Student: How can a small helical binder cover a long stretch of greasy side chains interrupted by charges, without burying polar groups that have no partner?

Tutor: That is the problem this site poses on FliT, a flagellar protein from Nitrosomonas. Our sequence may be just one domain. Every structure and outcome here is computed, with nothing measured.

Student: The target reads: MNYTAHGKPSKIPQIIRSEIKDRYTHKNKGSEHMDSKQLIDLYEDIKAVTNKMVITAQNGEWDNLVQLEQKCRQLTDELIRNEAKISLSHELQQRKIEIIHQVLDDDAKIRSITEPWMKKLQDILCTNERKRNLQQAYVSSNIY

The starting minibinder reads: QERLRRLRLHMFGLAYRLAYLIFSALRSIKKKKGGFSKESEYLSRRLIEYMEEYIKYFKKLKQ

Backbone model:
């Protein structure tokens, strides 16, 4: 069975293919000395950020959660710029995959906290709009 | 509310970045016993979930 048989073309493979395979789009500014240890450290930094995001979400610190996502984006963009140039040993590839699983687990926790809160807030906002519309219609009809 | 919009935007941005990490992991995985097949299946399912979020969000923006 093919998971992608019915889907639209995936943006992720397209983006990765053009950034990784196209040597001409690999800008060499500021990244010429990243080695495999530094690449793994970057993955470790991303994990540390997502771990903090779980705690921040549990504490309801939404503005801080936004700042942490911006940090995660910054670190991941650095991965995208540099990862194709670097070969990892089998041991380091195993560590990378382990980190990615942990990051995905953190994301699931973050979403399990944030999504119900966002839905509840959205429902409250929609309810208030409906209430306001009913009050306006009542006043306009001059029912008295 | 603006705070709700900002949080949604940033959670969408996180999902986009995590889809990259999934793809990177799938490229790194070598064939192994049943454990590899199970891991690849899990990662592929998570990737599909993130891609579905992108499509929904993108359709919303086009409106």
């Amino acid at each position: 069975m093919n998971y992608t048989a019915h889907g639209k073309p995936s943006k992720i493979p397209q983006i990765i293919r053009s950034e990784i395979k196209d040597r001409y789009t690999h800008k060499n500014k500021g990244s010429e000395h990243m080695d495999s240890k530094q690449l793994i450290d970057l993955y470790e930094d991303i994990k540390a950020v997502t771990n903090k995001m779980v705690i921040t979400a549990q504490n309801g610190e939404w503005d801080n959660l936004v700042q942490l996502e911006q940090k995660c984006r910054q670190l991941t963009d650095e991965l995208i710029r540099n990862e194709a140039k670097i070969s990892l040993s089998h041991e380091l590839q195993q560590r990378k995959i382990e980190i990615i699983h942990q990051v995905l687990d953190d994301d699931a926790k973050i979403r399990s906290i944030t999504e119900p809160w966002m839905k509840k807030l959205q429902d409250i906002l929609c309810t208030n709009e409906r209430k306001r519309n009913l009050q306006q219609a009542y006043v306009s009809s001059n029912i008295y | 509310q603006e705070r709700l919009r900002r949080l949604r935007l940033h959670m969408f941005g996180l999902a986009y970045r995590l889809a990259y990490l999934i793809f990177s992991a799938l490229r790194s995985i070598k064939k192994k016993k049943g454990g590899f097949s199970k891991e690849s299946e899990y990662l592929s399912r998570r990737l599909i979930e993130y891609m579905e979020e992108y499509i929904k969000y993108f359709k919303k923006l086009k409106q």

Each round mutates the binder's running best. What does p.Arg8Leu do in round 1?

Tutor: It underperforms badly in silico and is dropped. Binder Arg8, in the first helix, hydrogen-bonds to target Gln122. Leucine cannot, which may explain why no reliable binding mode emerges.

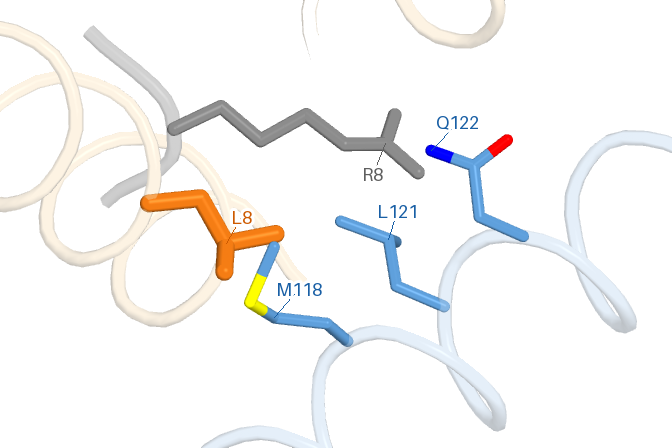
Close-up of p.Arg8Leu near target Met118, Leu121 and Gln122, with the old side chain gray, the new orange and target residues blue. These views use one predicted model apiece and draw its polar contacts as dashes; some don't hold up in repeat predictions, and the text doesn't count them.

Student: Round 2 combines p.Gly13Arg, p.Phe23Tyr, p.Leu43Phe and p.Leu47Tyr.

Tutor: This is superior by the score, and all four enter the running best. On the binder's second helix, Leu43 rests against target His101, whereas phenylalanine also reaches Ile97, Ile100 and Leu104. That wider hydrophobic cover plausibly helps, though it isn't isolated. Binder Arg13 lands near the similarly charged target Arg73, and neither new tyrosine makes lasting contact.

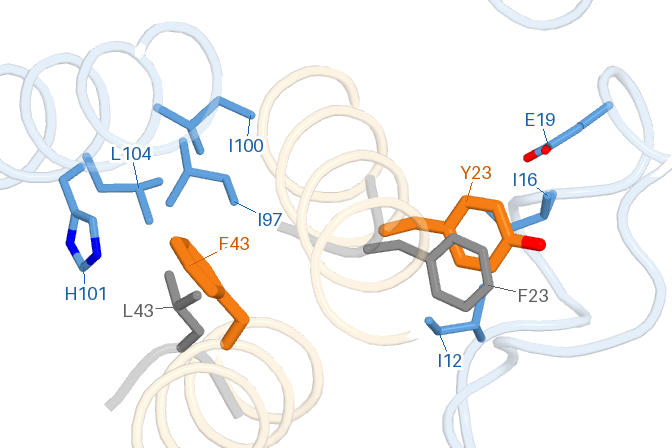
Close-up of p.Leu43Phe and p.Phe23Tyr with target Ile97, Ile100, His101 and Leu104.

Student: And round 3, with p.Arg6Met, p.Arg17Lys and p.Lys32Tyr?

Tutor: The modelled interaction gets much weaker, so none is kept. Binder Arg17 lies against target Arg73 and Thr76 and pairs with Asp77; lysine only grazes Arg73. The other two new side chains find no stable partner, and the binder shifts.

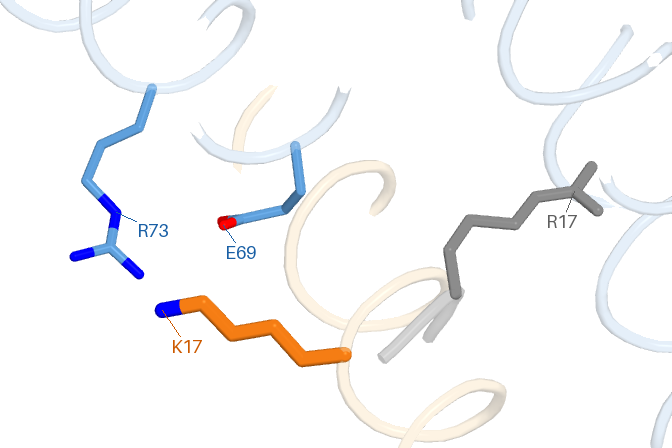
Close-up of p.Arg17Lys near target Glu69 and Arg73, with the old binder laid onto the new pose.

Student: Round 4 is p.His10Phe alone.

Tutor: It outperforms the running best in silico and replaces it. Binder His10 hydrogen-bonds to target Glu69 and touches Val66 and Gln70. Phenylalanine gives up that bond but nestles against target Met53, Leu65, Glu69 and Ile110, suggesting that hydrophobic burial is worth more here. Binder Arg6 also gains a salt bridge to target Asp63.

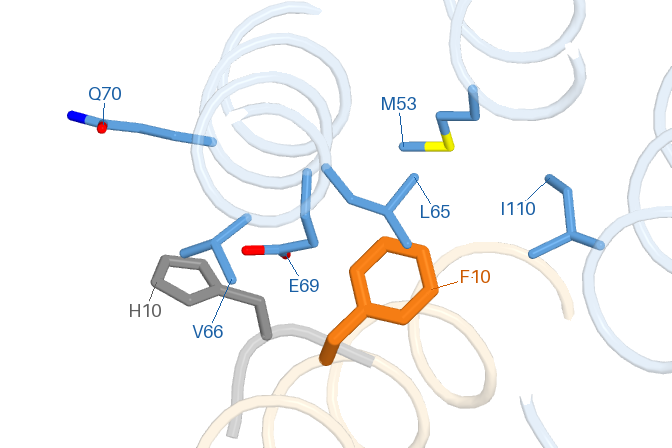
Close-up of p.His10Phe with target Met53, Leu65, Glu69 and Ile110.

Student: What about p.Leu4Phe, p.Met11Glu, p.Glu39Asp and p.Ile55Val in round 5?

Tutor: The set is far inferior by the score and is discarded. Binder Met11 leans on target Arg111 and Met118. Glutamate instead hydrogen-bonds to target Thr114 but sits near Glu115, where repulsion is plausible. Binder positions 4 and 8 both lose touch with target Gln122, while 39 and 55 remain peripheral.

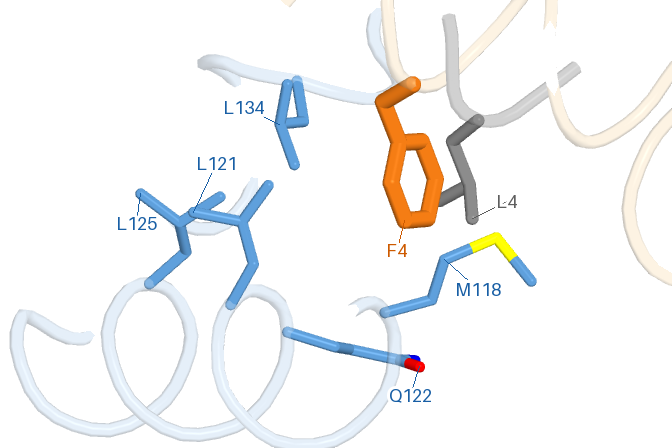
Close-up of p.Leu4Phe with target Met118, Leu121 and Gln122.

Student: Round 6 brings p.Arg3Tyr, p.Arg13Met, p.Leu18Phe and p.Leu21Ile.

Tutor: They underperform severely in silico and are set aside. Binder Arg3 normally touches target Trp62, Arg13 touches Glu69, Leu18 touches Leu104, and Leu21 touches Ile100. Reshaping those leucines might spoil the fit, but without a dependable complex, the cause stays open.

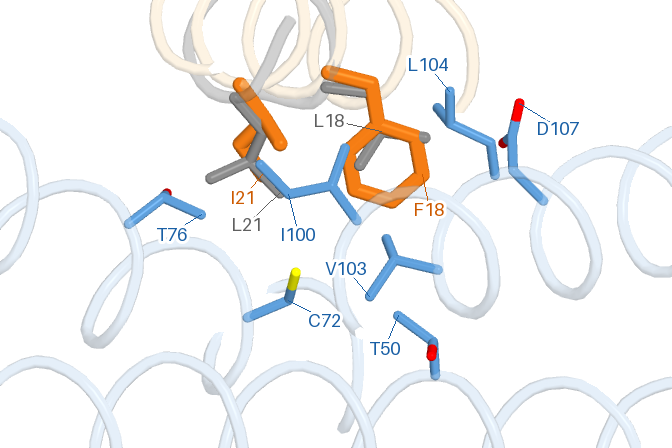
Close-up of p.Leu18Phe and p.Leu21Ile with target Ile100, Leu104 and Asp107.

Student: How do p.Arg6Asn, p.Arg17Asp, p.Ser28Tyr and p.Lys32Tyr fare in round 7?

Tutor: The modelled interaction weakens sharply, with no trustworthy placement, so the running best stands. The two binder arginines can no longer pair with target Asp63 and Asp77, and aspartate might repel Asp77. Tyrosine may also be too bulky where binder Ser28 hydrogen-bonds to target Lys96.

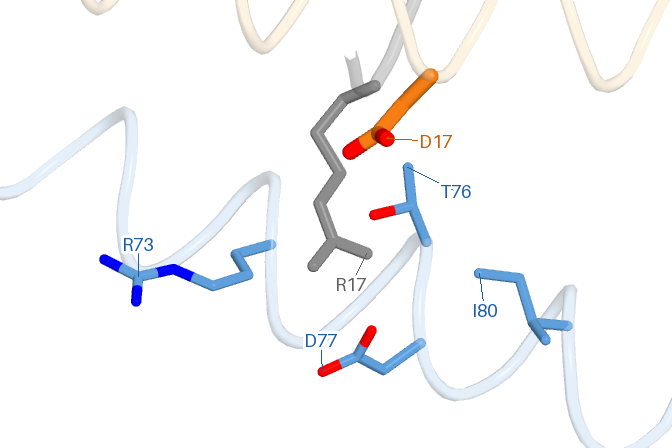
Close-up of p.Arg17Asp near target Arg73, Thr76 and Asp77, with the variant laid onto the earlier pose.

Student: Round 8 changes the second helix: p.Glu53Arg, p.Tyr54Arg and p.Tyr57Leu.

Tutor: This is greatly inferior by the score and goes no further. No convincing complex forms. Binder Glu53 pairs with target Arg111, so reversing its charge could cause repulsion. Leucine also lacks the hydroxyl that binder Tyr57 offers target Glu115, while binder Tyr54 has little contact to lose.

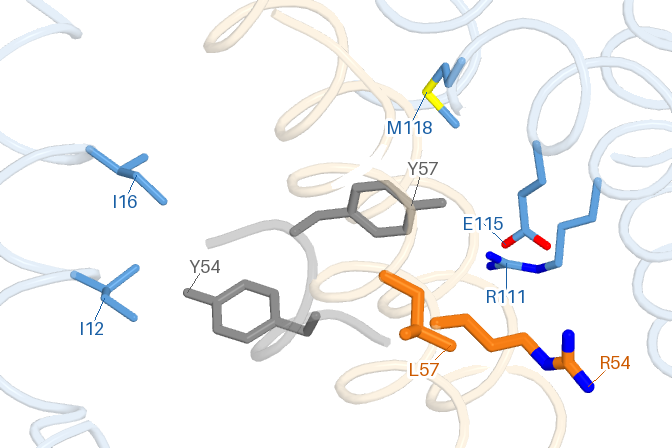
Close-up of p.Tyr54Arg and p.Tyr57Leu near target Ile16, Glu115 and Met118, with the variant laid onto the earlier pose.

Student: Round 9 has p.Gln1Ile, p.Ser28Gly, p.Tyr50His and p.Lys56Phe.

Tutor: In silico, they underperform by a wide margin, and none stays. Binder position 1 still touches target Leu125, but several polar links disappear: binder Ser28 to target Lys96, Tyr50 to Asp107, and Lys56 to Glu115. The shorter histidine also scarcely reaches target Leu104. These losses may add up.

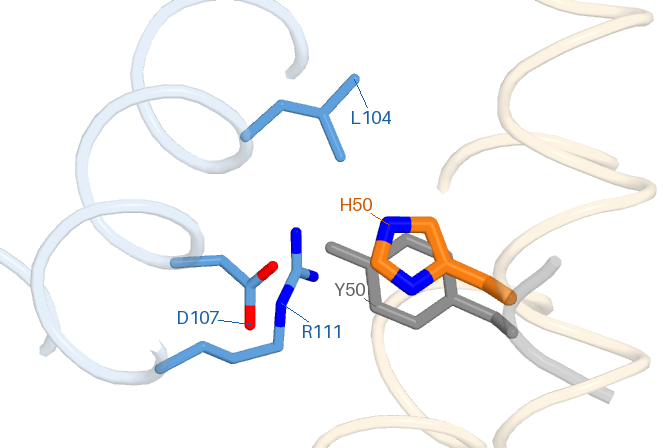
Close-up of p.Tyr50His with target Leu104, Asp107 and Arg111.

Student: And p.Leu14Gln, p.Ile55Val and p.Tyr57Trp in round 10?

Tutor: The modelled interaction is about unchanged, so the running best remains. Binder position 14 trades contact with target Met53 for a hydrogen bond to Asp107. At binder position 57, tryptophan loses the bond to target Glu115 but lies against it and Met118. Gains and losses may cancel; binder position 55 stays off the interface.

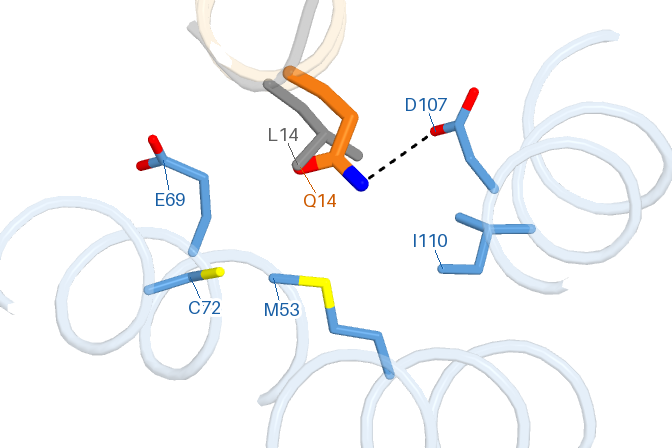
Close-up of p.Leu14Gln with target Met53 and Asp107.

Student: Round 11 tries p.Leu4Phe, p.Arg8Lys and p.Phe10Tyr.

Tutor: It is markedly inferior by the score and is rejected. The binder shifts, with its Phe4 keeping leucine's partners. Binder Lys8 touches target Met118 instead of bonding to Gln122, and binder Tyr10 loses target Leu65 and Ile110. A hydroxyl may suit that greasy spot poorly, though the effects can't be separated.

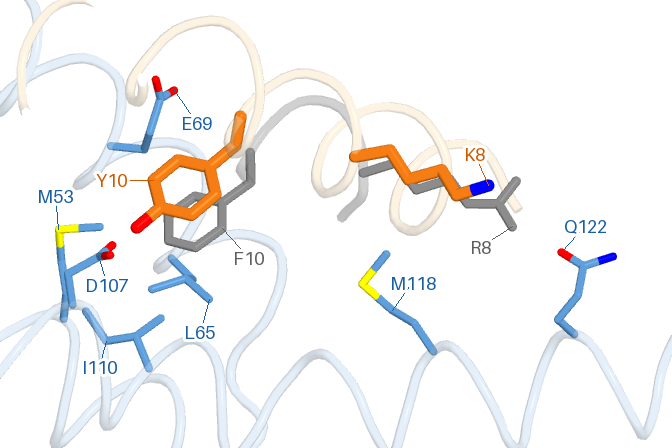
Close-up of p.Phe10Tyr and p.Arg8Lys with target Met53, Leu65, Ile110 and Gln122.

Student: What follows from p.Leu7Val, p.Leu21Phe, p.Ile29Val and p.Tyr57Glu in round 12?

Tutor: A far weaker modelled interaction, so all are dropped. Binder Phe21 leaves target Ile100 for Tyr43, Ile46, Thr76, Leu79 and Val103, but the whole binder sits differently, perhaps to accommodate the ring. Binder positions 7 and 57 both lose target Met118, while 29 keeps Ile97. More contacts at one residue need not improve the whole.

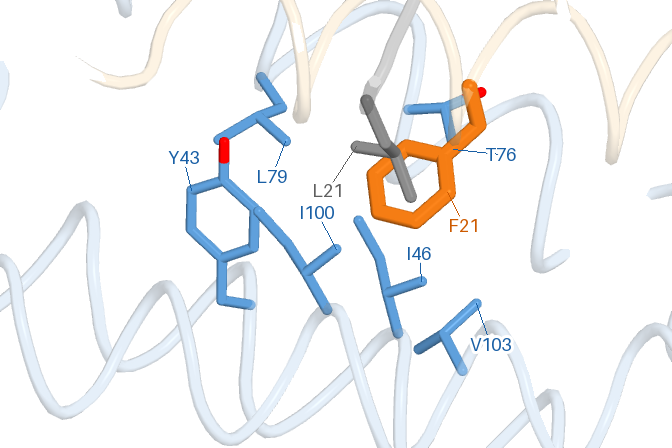
Close-up of p.Leu21Phe with target Tyr43, Ile46, Leu79 and Ile100.

Student: Round 13 is p.Met11Ala, p.Ala15Gly and p.Phe58Thr.

Tutor: The trio underperforms in silico and isn't retained. Alanine only brushes target Arg111 and Met118, which binder Met11 covers. Glycine may also loosen the binder's first helix. Binder position 58 makes no persistent target contact either way.

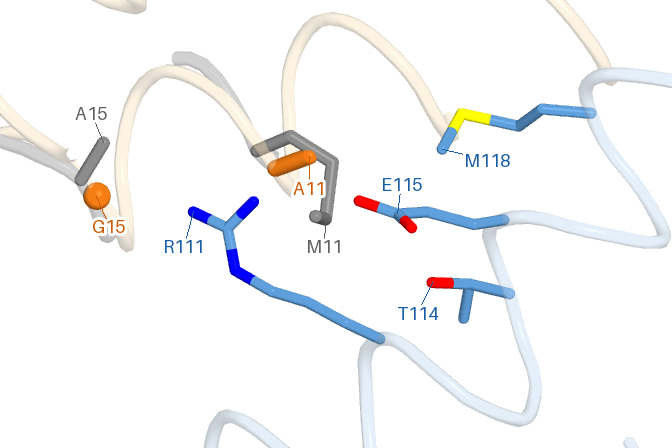
Close-up of p.Met11Ala and p.Ala15Gly with target Arg111 and Met118.

Student: In round 14, what about p.Arg17Gln, p.Ile29Val and p.Lys32Gln?

Tutor: The modelled interaction gets stronger, making this the running best. Binder Gln17 gives up the salt bridge to target Asp77, but escapes the like charge of Arg73 and hydrogen-bonds to Glu69 and the Arg73 backbone. Binder Gln32 bonds to target His90 and Gln93, which lysine hardly reaches, while binder Val29 eases off target Ile97. Neutral amides seem well suited, though the credit is shared.

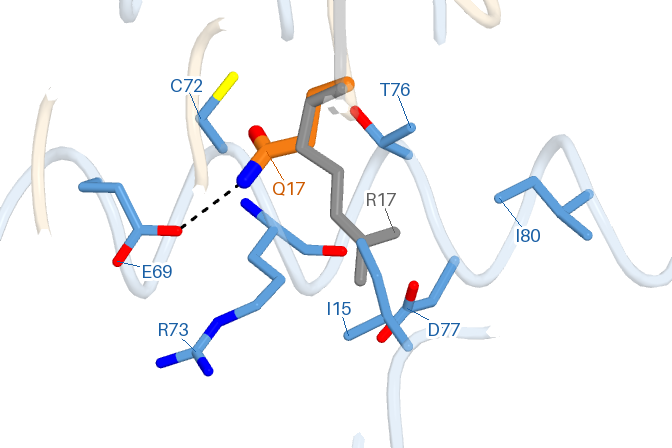
Close-up of p.Arg17Gln with target Glu69, Arg73, Thr76 and Asp77.

Student: Round 15 applies p.Leu14Phe, p.Tyr16Lys and p.Gln32Glu.

Tutor: It is roughly level by the score and isn't adopted. Binder Phe14 keeps target Met53 and adds Thr50, Asp107 and Ile110. Binder Glu32 keeps the bond to target His90 but loses that to Gln93, and binder Lys16 finds no partner. The contacts don't show why the extra packing brings no net gain.

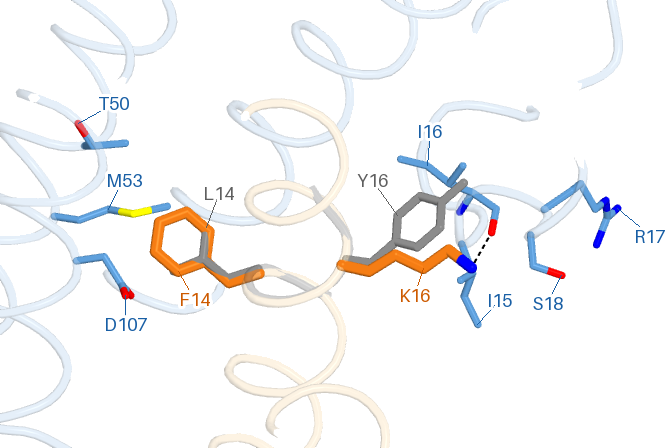
Close-up of p.Leu14Phe and p.Tyr16Lys with target Ile16, Thr50, Met53 and Asp107.

Student: Round 16 puts p.Arg8Leu on this running best.

Tutor: The modelled interaction gets dramatically weaker, and the mutation is dropped. Again the bond to target Gln122 is removed and no credible complex appears, so the dependence on binder Arg8 seems to persist.

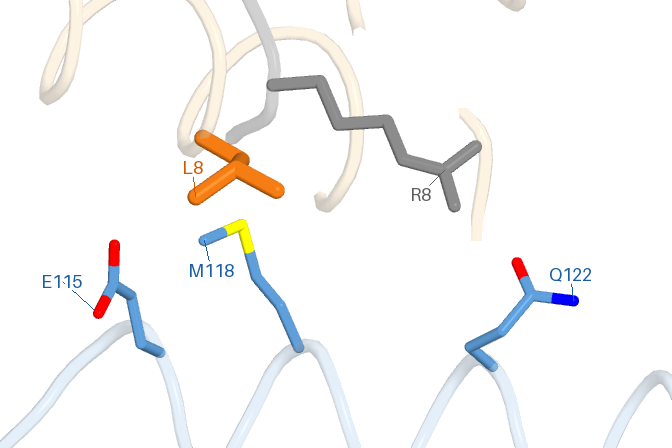
Close-up of p.Arg8Leu near target Glu115, Met118 and Gln122, with the variant laid onto the earlier pose.

Student: Which design is best overall?

Tutor: The one from round 14, which also carries the mutations of rounds 2 and 4. It is far superior to the start by the score, with a confidently predicted interface.

Its sequence is: QERLRRLRLFMFRLAYQLAYLIYSALRSVKKQKGGFSKESEYFSRRYIEYMEEYIKYFKKLKQ

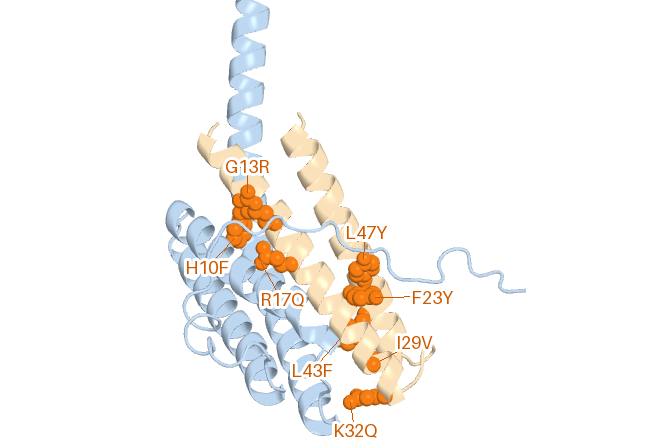
The whole final complex, with the target pale blue, the binder pale orange and side chains differing from the start as orange spheres.

Student: So what does this target want from a binder?

Tutor: The predictions favor a hydrophobic stripe with well-placed polar partners. Single mutations support binder Phe10 against target Met53, Leu65 and Ile110, and binder Arg8 beside target Gln122.

The remaining evidence comes from combined mutations and modelled contacts. It favors binder Leu4, Leu7 and Met11 around target Met118, Leu18 and Leu21 against Leu104 and Ile100, and Phe43 by Ile97 and His101. Among polar links, it favors binder Gln17 with target Glu69, Ser28 with Lys96, Gln32 with His90, Tyr50 with Asp107, Glu53 with Arg111, and Lys56 with Glu115. Binder position 14 appears tolerant.

The predictions argue against leucine at binder position 8 and, less certainly, against shrinking or charging 11, reshaping 21, or removing polar partners without replacing them.